Antibody substitutions against an HMA domain-containing protein

The antibody Fv covers a mixed surface on an HMA domain-containing protein from Verrucomicrobiota. A loop bearing methionine and cysteine runs into a helix, flanked by further loops and by a second helical stretch rich in charged side chains.

Target sequence: MKHLLTLLLSLIAITSCVAGDPVQFIYHGEVAGIMCIHCTHKVESALSKMEGVRTVKVTRNESGGLPRLEIIAARATLTREDAVKALGEDAKMYDLRSLKLVKAK

Starting antibody: VH: EVTLKESGPALVKPTQTLTLTCTFSGFSLATDGGIVGWIRQPPGKALEWLANIEDDDDIAYNPSLKNRLTISKDTSKNQVVLTMTNMDPVDTATYYCARVGPKGEVVWGQGTMVTVSS VL: DIQMTQSPSSLSASVGDRVTITCLASEDIEYYLAWYQQKPGKAPKLLIYAADLLQSGVPSRFSGSGSGTDYTLTISSLQPEDFATYYCQQGYTDARTFGGGTKVEIK

Predicted starting complex, target first:
């Protein structure tokens, strides 16, 4: 009974921590050099390690331009330079052309 | 001008290890960016990707061949080396190295034919 | 493992013809598709990557299209120098599988 109650409280606590919908800042950018899904995953993984970043997605630009980068973060202070630093050596190959804050939620 | 040249044995016996070297001119592996890969083509057949190595030494292998392949970079010699173990006659192919540069430029070597036979 | 089926395996066409080559993937490859041109005795040359992005220095008569599992390379007006074998390649899995090739012959 205590084990089952403890497990149930743990599930409630996890839900409560996620149920708070914090302010989100949405950034849009463009990234060159994406030729395969490995490239996409590499960029997404590197940028996801930045402090305050929740999601990173690289998606096809349906208008035929460079792939689009979307970052959702807990802070409005993220800069292109932060992202280039997070890419490290990969910034030589994956050129982040732009990064702009486009929406606060 | 960037050029790539594959070098290695033209003939290998079954079970032997193949070592191929890609030597670069017109750019530096140590300071310039890029992804270097190896691709092979059996006579009259489709291309088959083998391996890539990136600037940060991130490596990817063709899953069907990964147990037989090793790719490495020697920046002091401006070379990328591919080793393939346990060669078999079905591995007879032209082997190419290629580079994708930071501006999306792609350059291939001329290829080297490797025949595996007794 | 993703299978790439090219069709036709070969074709003959006249200079000035519009040529269409199809590549069918066994699974959705989310636009991670490249097209290569290979002339006899030469290394392949990248024409198109990410399904529809033209490589620098490639003539604008080459174009790519498609989505999901179905992709197409189009040559809008075939030139004598376009005699070659064309390959698609998926970049969605680590196998990075090539199609079987399409040989284009000039009549």
């Amino acid at each position: 009974m205590k084990h089952l109650l403890t497990l149930l409280l743990s599930l409630i606590a996890i839900t409560s921590c996620v149920a708070g919908d914090p302010v989100q800042f949405i950034y849009h950018g463009e990234v060159a050099g994406i030729m395969c899904i490995h490239c996409t995953h590499k960029v997404e993984s590197a940028l996801s390690k930045m402090e305050g970043v929740r999601t990173v997605k690289v998606t096809r630009n349906e208008s035929g331009g460079l792939p689009r980068l979307e970052i959702i973060a807990a802070r409005a202070t993220l800069t292109r330079e932060d992202a280039v630093k997070a890419l490290g050596e990969d910034a030589k190959m994956y050129d982040l052309r732009s990064l702009k804050l486009v929406k606060a939620k | 001008e960037v050029t790539l040249k594959e070098s290695g044995p033209a003939l290998v016996k079954p079970t032997q290890t193949l070592t191929l070297t890609c030597t670069f001119s017109g750019f530096s592996l140590a300071t310039d960016g890029g992804i270097v890969g190896w691709i092979r083509q059996p006579p009259g057949k489709a291309l088959e990707w083998l391996a890539n190595i990136e600037d940060d030494d991130d490596i990817a292998y063709n899953p069907s061949l990964k147990n037989r392949l090793t790719i490495s970079k020697d920046t002091s010699k401006n070379q990328v080396v591919l080793t393939m173990t346990n060669m078999d006659p079905v591995d007879t192919a032209t082997y190419y190295c290629a580079r994708v540069g930071p501006k999306g430029e792609v350059v291939w070597g001329q290829g080297t034919m490797v025949t595996v036979s007794s | 493992d993703i299978q790439m089926t090219q069709s036709p395996s070969s074709l003959s066409a006249s200079v000035g013809d519009r040529v269409t080559i199809t590549c069918l993937a066994s699974e959705d490859i989310e636009y991670y598709l490249a097209w290569y041109q290979q002339k006899p005795g030469k290394a392949p040359k990248l024409l198109i990557y990410a399904a529809d992005l033209l490589q620098s220095g490639v003539p604008s008569r080459f174009s790519g299209s498609g989505s999901g599992t179905d992709y197409t390379l189009t040559i809008s007006s075939l030139q004598p120098e376009d005699f070659a074998t064309y390959y698609c390649q998926q970049g969605y899995t680590d196998a990075r599988t090539f199609g079987g090739g399409t040989k284009v012959e000039i009549k």

The structures and outcomes here all come from computation, not from measurement. Numbering is sequential along each chain, and antibody residues are marked heavy or light. Each design is built on and compared with the current lead, initially the starting antibody.

1. Should we worry about predicted binding with heavy Asp58Ser, light Tyr32Trp and light Leu53His? Result: No, it seems about the same, and the lead stays. Heavy Ser58 trades a salt bridge to target Lys42 for a hydrogen bond and loses target His38. Light Trp32 gives up a hydrogen bond to target Thr40 but spreads onto target Ile34 and Met35, while light His53 rests against target Gly64. These changes may offset one another.

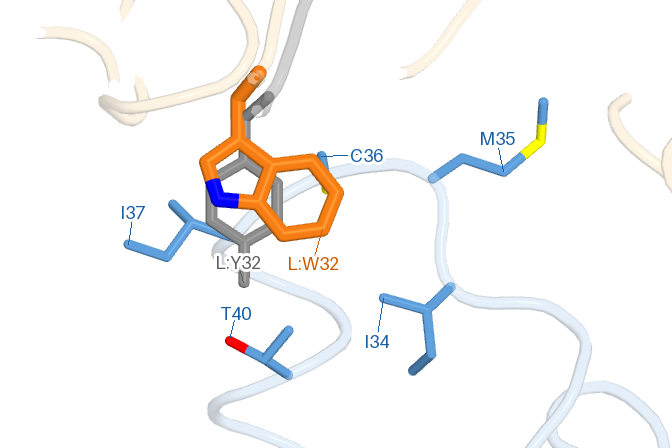
Light Tyr32Trp is shown with the old side chain gray, the new one orange, and target Ile34, Met35, Cys36, Ile37 and Thr40 blue. The close-ups each come from a single predicted structure, whose polar contacts are dashed; some don't hold up in repeat predictions, and the text doesn't count them.

2. What happens to modelled binding with heavy Glu54Ala, heavy Asp55Lys and light Gly91Ala? Result: It likely goes down, so the lead is unchanged. The variant cannot be placed reliably, leaving its contacts unknown. Alanine cannot reproduce heavy Glu54's hydrogen bond to target His38 or its salt bridge to target Lys42, which is one plausible cause.

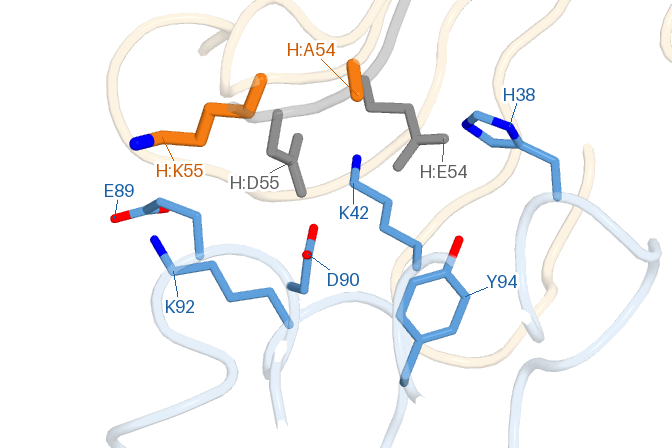
Heavy Glu54Ala and Asp55Lys are shown with target His38, Lys42, Asp90 and Lys92.

3. Is heavy Glu54Leu with light Tyr32Ala a predicted gain in affinity? Result: No, affinity is expected to fall, and both are dropped. Again no dependable arrangement emerges. Leucine lacks the carboxylate that heavy Glu54 offers target His38 and Lys42, and alanine removes the light Tyr32 ring that covers target Cys36 and Ile37. Either loss could matter.

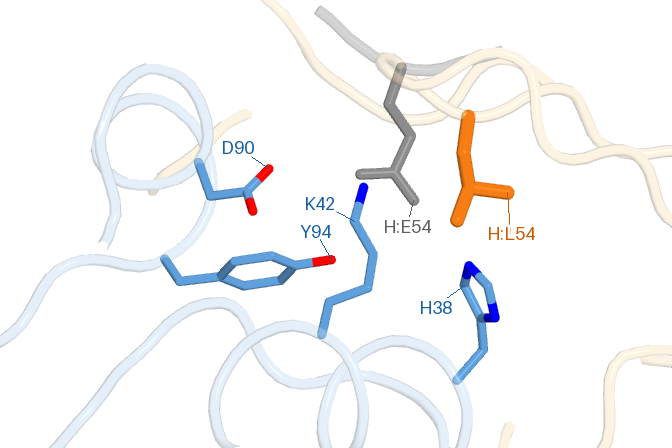
Heavy Glu54Leu is shown with target His38, Lys42, Asp90 and Tyr94.

4. Would you label heavy Gly101Ser with light Asp52Glu a gain, a loss or neutral for predicted binding? Result: Neutral, and neither is kept. Heavy residue 101 only grazes target Met93 in either form, and light Glu52 preserves the salt bridge to target Arg60. The interface chemistry hardly changes.

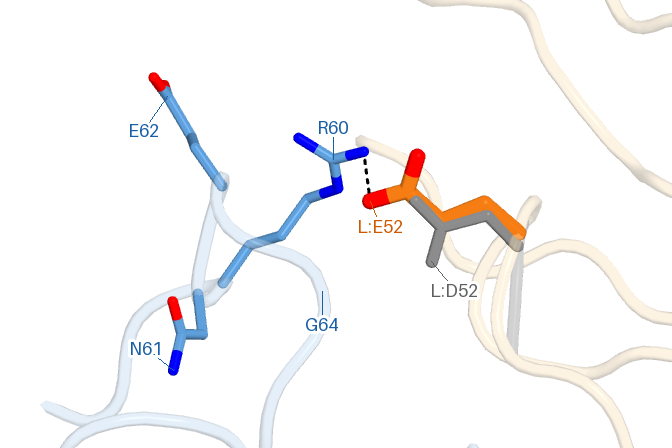
Light Asp52Glu is shown with target Arg60, Asn61, Glu62 and Gly64.

5. Should we worry about predicted binding with heavy Asp55His and heavy Val100Glu? Result: No, it should improve, and this becomes the current lead. Heavy Asp55 lies against target Lys92, whereas histidine hydrogen-bonds to target Asp90 and touches target Met93. Replacing an acid with a donor plausibly suits an acidic CDR-H2 facing a target carboxylate. Heavy Glu100 keeps target Met35 but leaves Met93, which heavy Pro102 now meets. Neither substitution is tested alone.

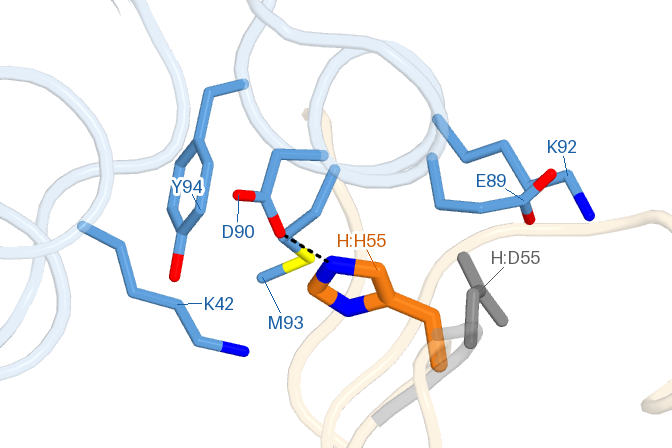
Heavy Asp55His is shown with target Asp90, Lys92 and Met93.

6. What happens to modelled binding with heavy Asp56Leu and light Tyr32Trp? Result: It likely weakens, and the lead stands. Heavy Leu56 touches target Glu89 but forfeits the salt bridge to target Lys42, and heavy Asp58 loses its hydrogen bond to target His38. Light Trp32 again swaps its hydrogen bond for broader packing. Since that swap also appears in the neutral design 1, suspicion leans toward heavy Leu56.

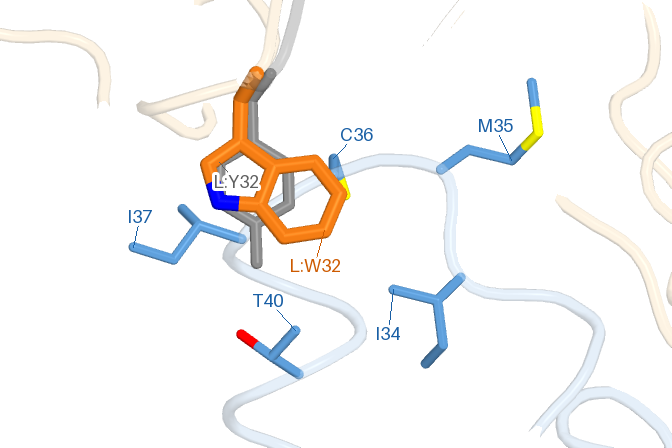
Light Tyr32Trp is shown with target Ile34, Met35, Cys36, Ile37 and Thr40.

7. Do heavy Thr31Trp and heavy Gly33Tyr raise predicted affinity? Result: No, they reduce it sharply and are discarded. The original residues only brush target Lys92 and, for heavy Gly33, target Met93. Two large rings may crowd this edge of CDR-H1, although the variant yields no trustworthy complex in which to check.

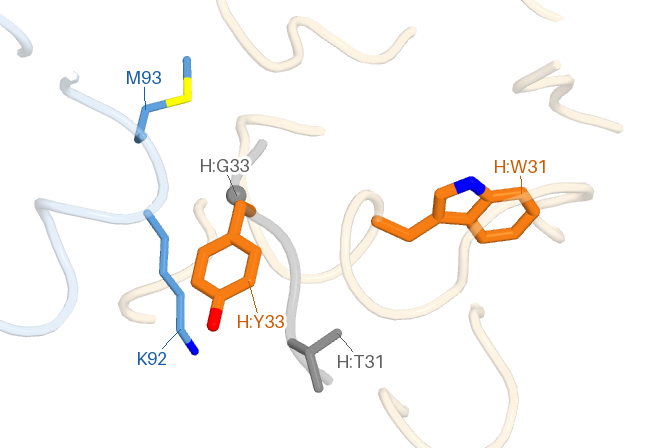
Heavy Gly33Tyr and Thr31Trp, laid onto the earlier design's pose, are shown with target Lys92 and Met93.

8. Is heavy Asp56Trp with light Tyr92Val a gain, a loss or neutral for predicted binding? Result: Loss, so the lead stays. Heavy Trp56 lies against target Glu89 and Lys92, and light Val92 still contacts target Ile37. As in design 6, new packing seems a poor exchange for the salt bridge to target Lys42, even though it removes a negative charge near target Asp90.

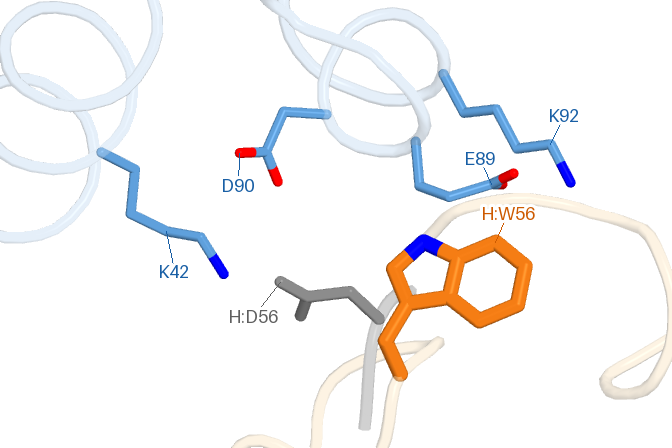
Heavy Asp56Trp is shown with target Lys42, Glu89, Asp90 and Lys92.

9. Should we worry about predicted binding with heavy Gly33Pro, light Tyr92Gly and light Arg96Tyr? Result: No, it appears roughly unchanged, and none is carried forward. Heavy Pro33 settles against target Lys92 and Met93, while light Gly92 nearly lets go of target Ile37. Light residue 96 touches target Cys36 either way. Packing gained on one chain may balance packing lost on the other.

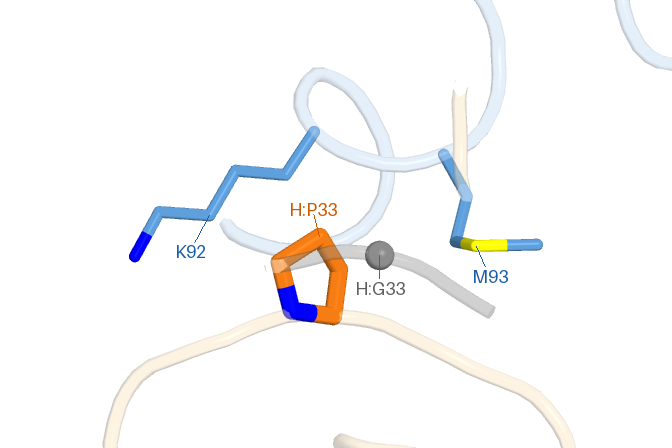
Heavy Gly33Pro is shown with target Lys92 and Met93.

10. What happens to modelled binding with light Tyr31Met and light Arg96Tyr? Result: It likely drops, and the lead holds. Light Met31 keeps the contact with target Arg60, and light Tyr96 the one with target Cys36. Heavy Glu100 and light Leu46 even add packing on target Met93 and Met35, respectively. The contacts do not explain this loss.

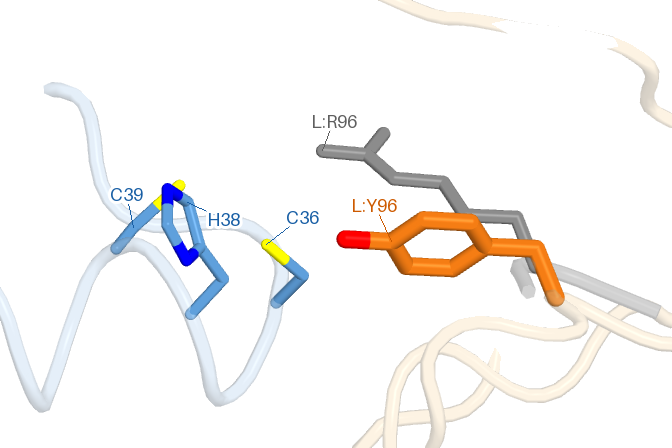
Light Arg96Tyr is shown with target Cys36, His38 and Cys39.

11. Do light Gly91Ala and light Tyr92Ala raise predicted affinity? Result: Yes, and both enter the current lead. Light Ala91 retains the backbone hydrogen bond to target Ile37 and adds contact with target Cys36, while light Ala92 scarcely reaches Ile37. The added methyl at light 91 may fill a small gap. Its effect is not isolated, however, and it does not rescue design 2.

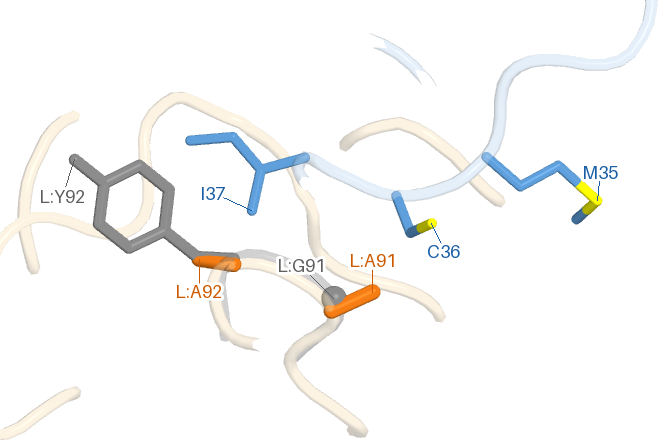
Light Gly91Ala and Tyr92Ala are shown with target Met35, Cys36 and Ile37.

12. Would you label heavy Gly33Pro, heavy Glu54Asp and light Tyr31Ile a gain, a loss or neutral for predicted binding? Result: Gain, and all three join the current lead. Heavy Pro33 rests on target Lys92 and Met93, and the shorter heavy Asp54 keeps the bonds to target His38 and Lys42. Light Ile31 reaches target Pro67 as well as Arg60, and light Leu53 gains target Gly65 and Leu66. Heavy Asp58 now packs against target His38 instead of hydrogen-bonding to it. A closer overall fit may explain the shared gain.

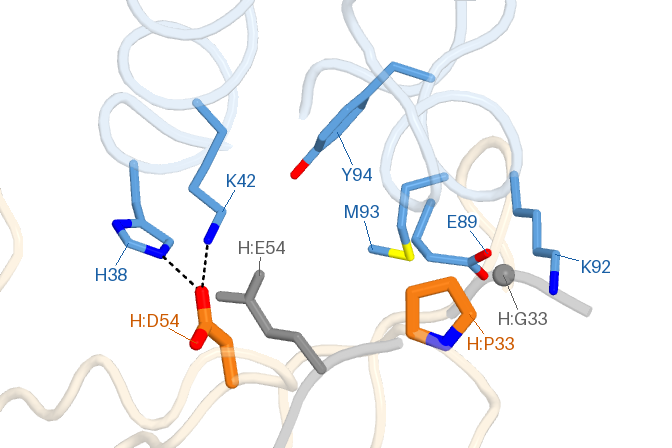
Heavy Glu54Asp and Gly33Pro are shown with target His38, Lys42, Lys92 and Met93.

13. Should we worry about predicted binding with heavy Asp58Asn, light Tyr49Val and light Ala92Tyr? Result: Yes, it is expected to worsen, and the lead remains. Uncharged heavy Asn58 stays against target His38 but loses the salt bridge to target Lys42. Light Val49 offers target Met35 a smaller side chain, and light Tyr92 regains target Ile37. The lost charge may contribute, although design 1 tolerates its removal in another setting.

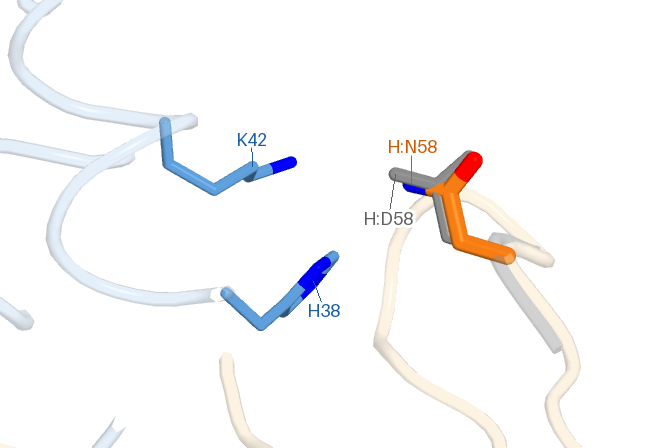
Heavy Asp58Asn is shown with target His38 and Lys42.

14. What happens to modelled binding with heavy Val106Met, light Leu53His and light Arg96Asp? Result: It likely declines, so none is kept. Heavy Met106 still meets target Met35, light His53 holds target Leu66 but loses Gly65, and light Asp96 gives up a faint touch on target Cys36. New contacts elsewhere, including a hydrogen bond from light Tyr49 to the target Gly33 backbone, apparently do not compensate.

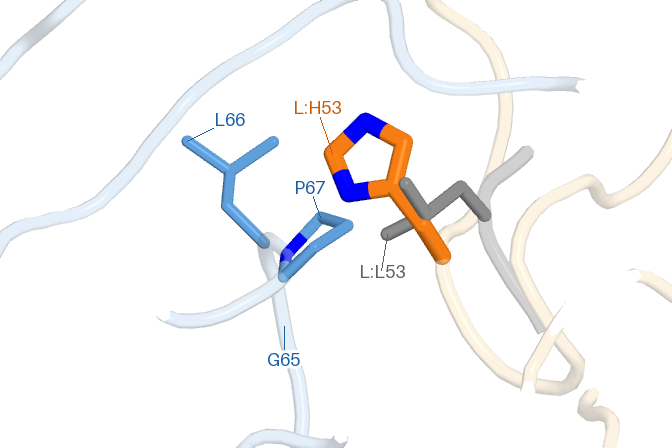
Light Leu53His is shown with target Gly65, Leu66 and Pro67.

15. Is light Leu53Phe with light Arg96Ser a predicted gain in affinity? Result: No, computed affinity falls, and the lead stays. Light Phe53 keeps target Gly65 and Leu66, light Ser96 has no lasting target contact, and heavy Pro102 loses target Met93. The gains elsewhere match those in design 14. Both designs replace light Leu53 and Arg96, so either may matter, but the contacts give no clear cause.

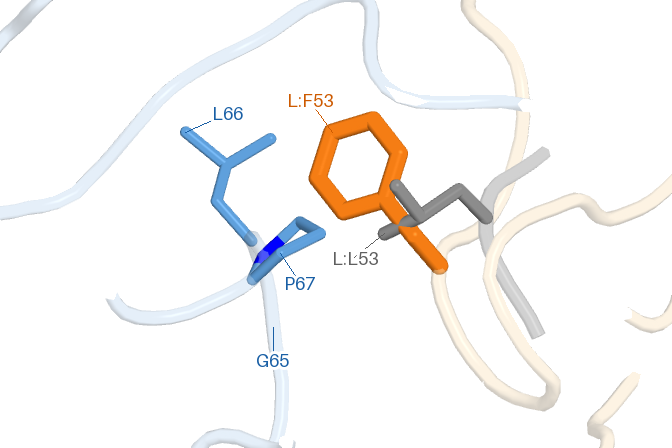
Light Leu53Phe is shown with target Gly65, Leu66 and Pro67.

16. Is heavy Asp58Ala with light Tyr32Asn a gain, a loss or neutral for predicted binding? Result: A large loss, and both are dropped. Heavy Ala58 loses the salt bridge to target Lys42 and most contact with target His38. Light Asn32 hydrogen-bonds to the target Ile37 backbone but gives up the ring's packing and the bond to target Thr40, while light Ile31 slips off target Pro67. Weakening both chains' contacts at once may explain the size of the drop.

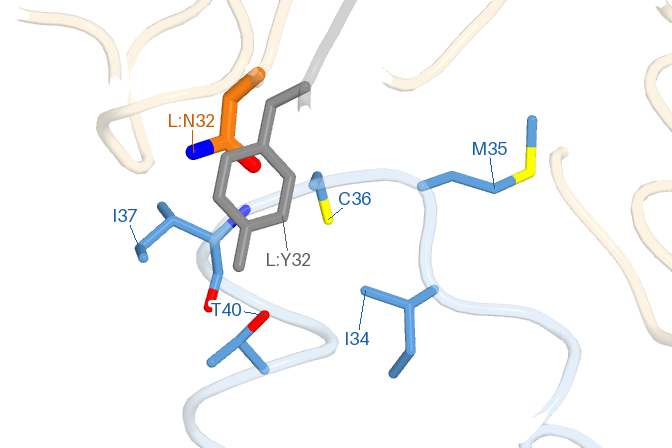
Light Tyr32Asn is shown with target Cys36, Ile37 and Thr40.

Design 12 is the best overall, with predicted binding far better than the start's and a confidently modelled interface. It carries heavy Gly33Pro, Glu54Asp, Asp55His and Val100Glu, with light Tyr31Ile, Gly91Ala and Tyr92Ala.

Final antibody: VH: EVTLKESGPALVKPTQTLTLTCTFSGFSLATDPGIVGWIRQPPGKALEWLANIDHDDDIAYNPSLKNRLTISKDTSKNQVVLTMTNMDPVDTATYYCAREGPKGEVVWGQGTMVTVSS VL: DIQMTQSPSSLSASVGDRVTITCLASEDIEIYLAWYQQKPGKAPKLLIYAADLLQSGVPSRFSGSGSGTDYTLTISSLQPEDFATYYCQQAATDARTFGGGTKVEIK

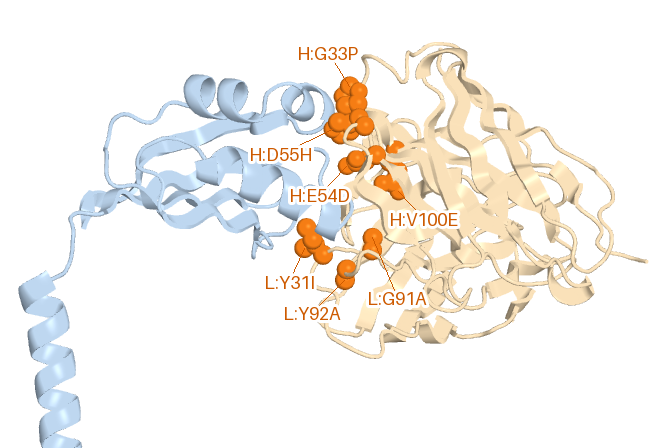
The whole final complex shows the target pale blue, the antibody pale orange and the side chains that differ from the start as orange spheres.

What does this target want from a binder? Because the substitutions come in groups, each preference is an inference. Around target His38 and Lys42, the predictions favor acids at heavy 54, 56 and 58, with histidine at heavy 55 to hydrogen-bond to target Asp90. Over target Cys36 and Ile37 they favor an aromatic ring at light 32, where tyrosine also bonds to target Thr40, and small alanines at light 91 and 92.

Target Met35 is covered by heavy Glu100, heavy Val106 and light Tyr49. Compact prolines at heavy 33 and 102 suit target Lys92 and Met93, while branched aliphatic residues at light 31 and 53 suit target Arg60 and the loop from Gly65 to Pro67.

The predictions disfavor hydrophobic replacements for heavy 54 or 56, paired bulky rings at heavy 31 and 33, and a small side chain at light 32. No design that replaces light Leu53 or Arg96 improves predicted binding, so both are best left in place.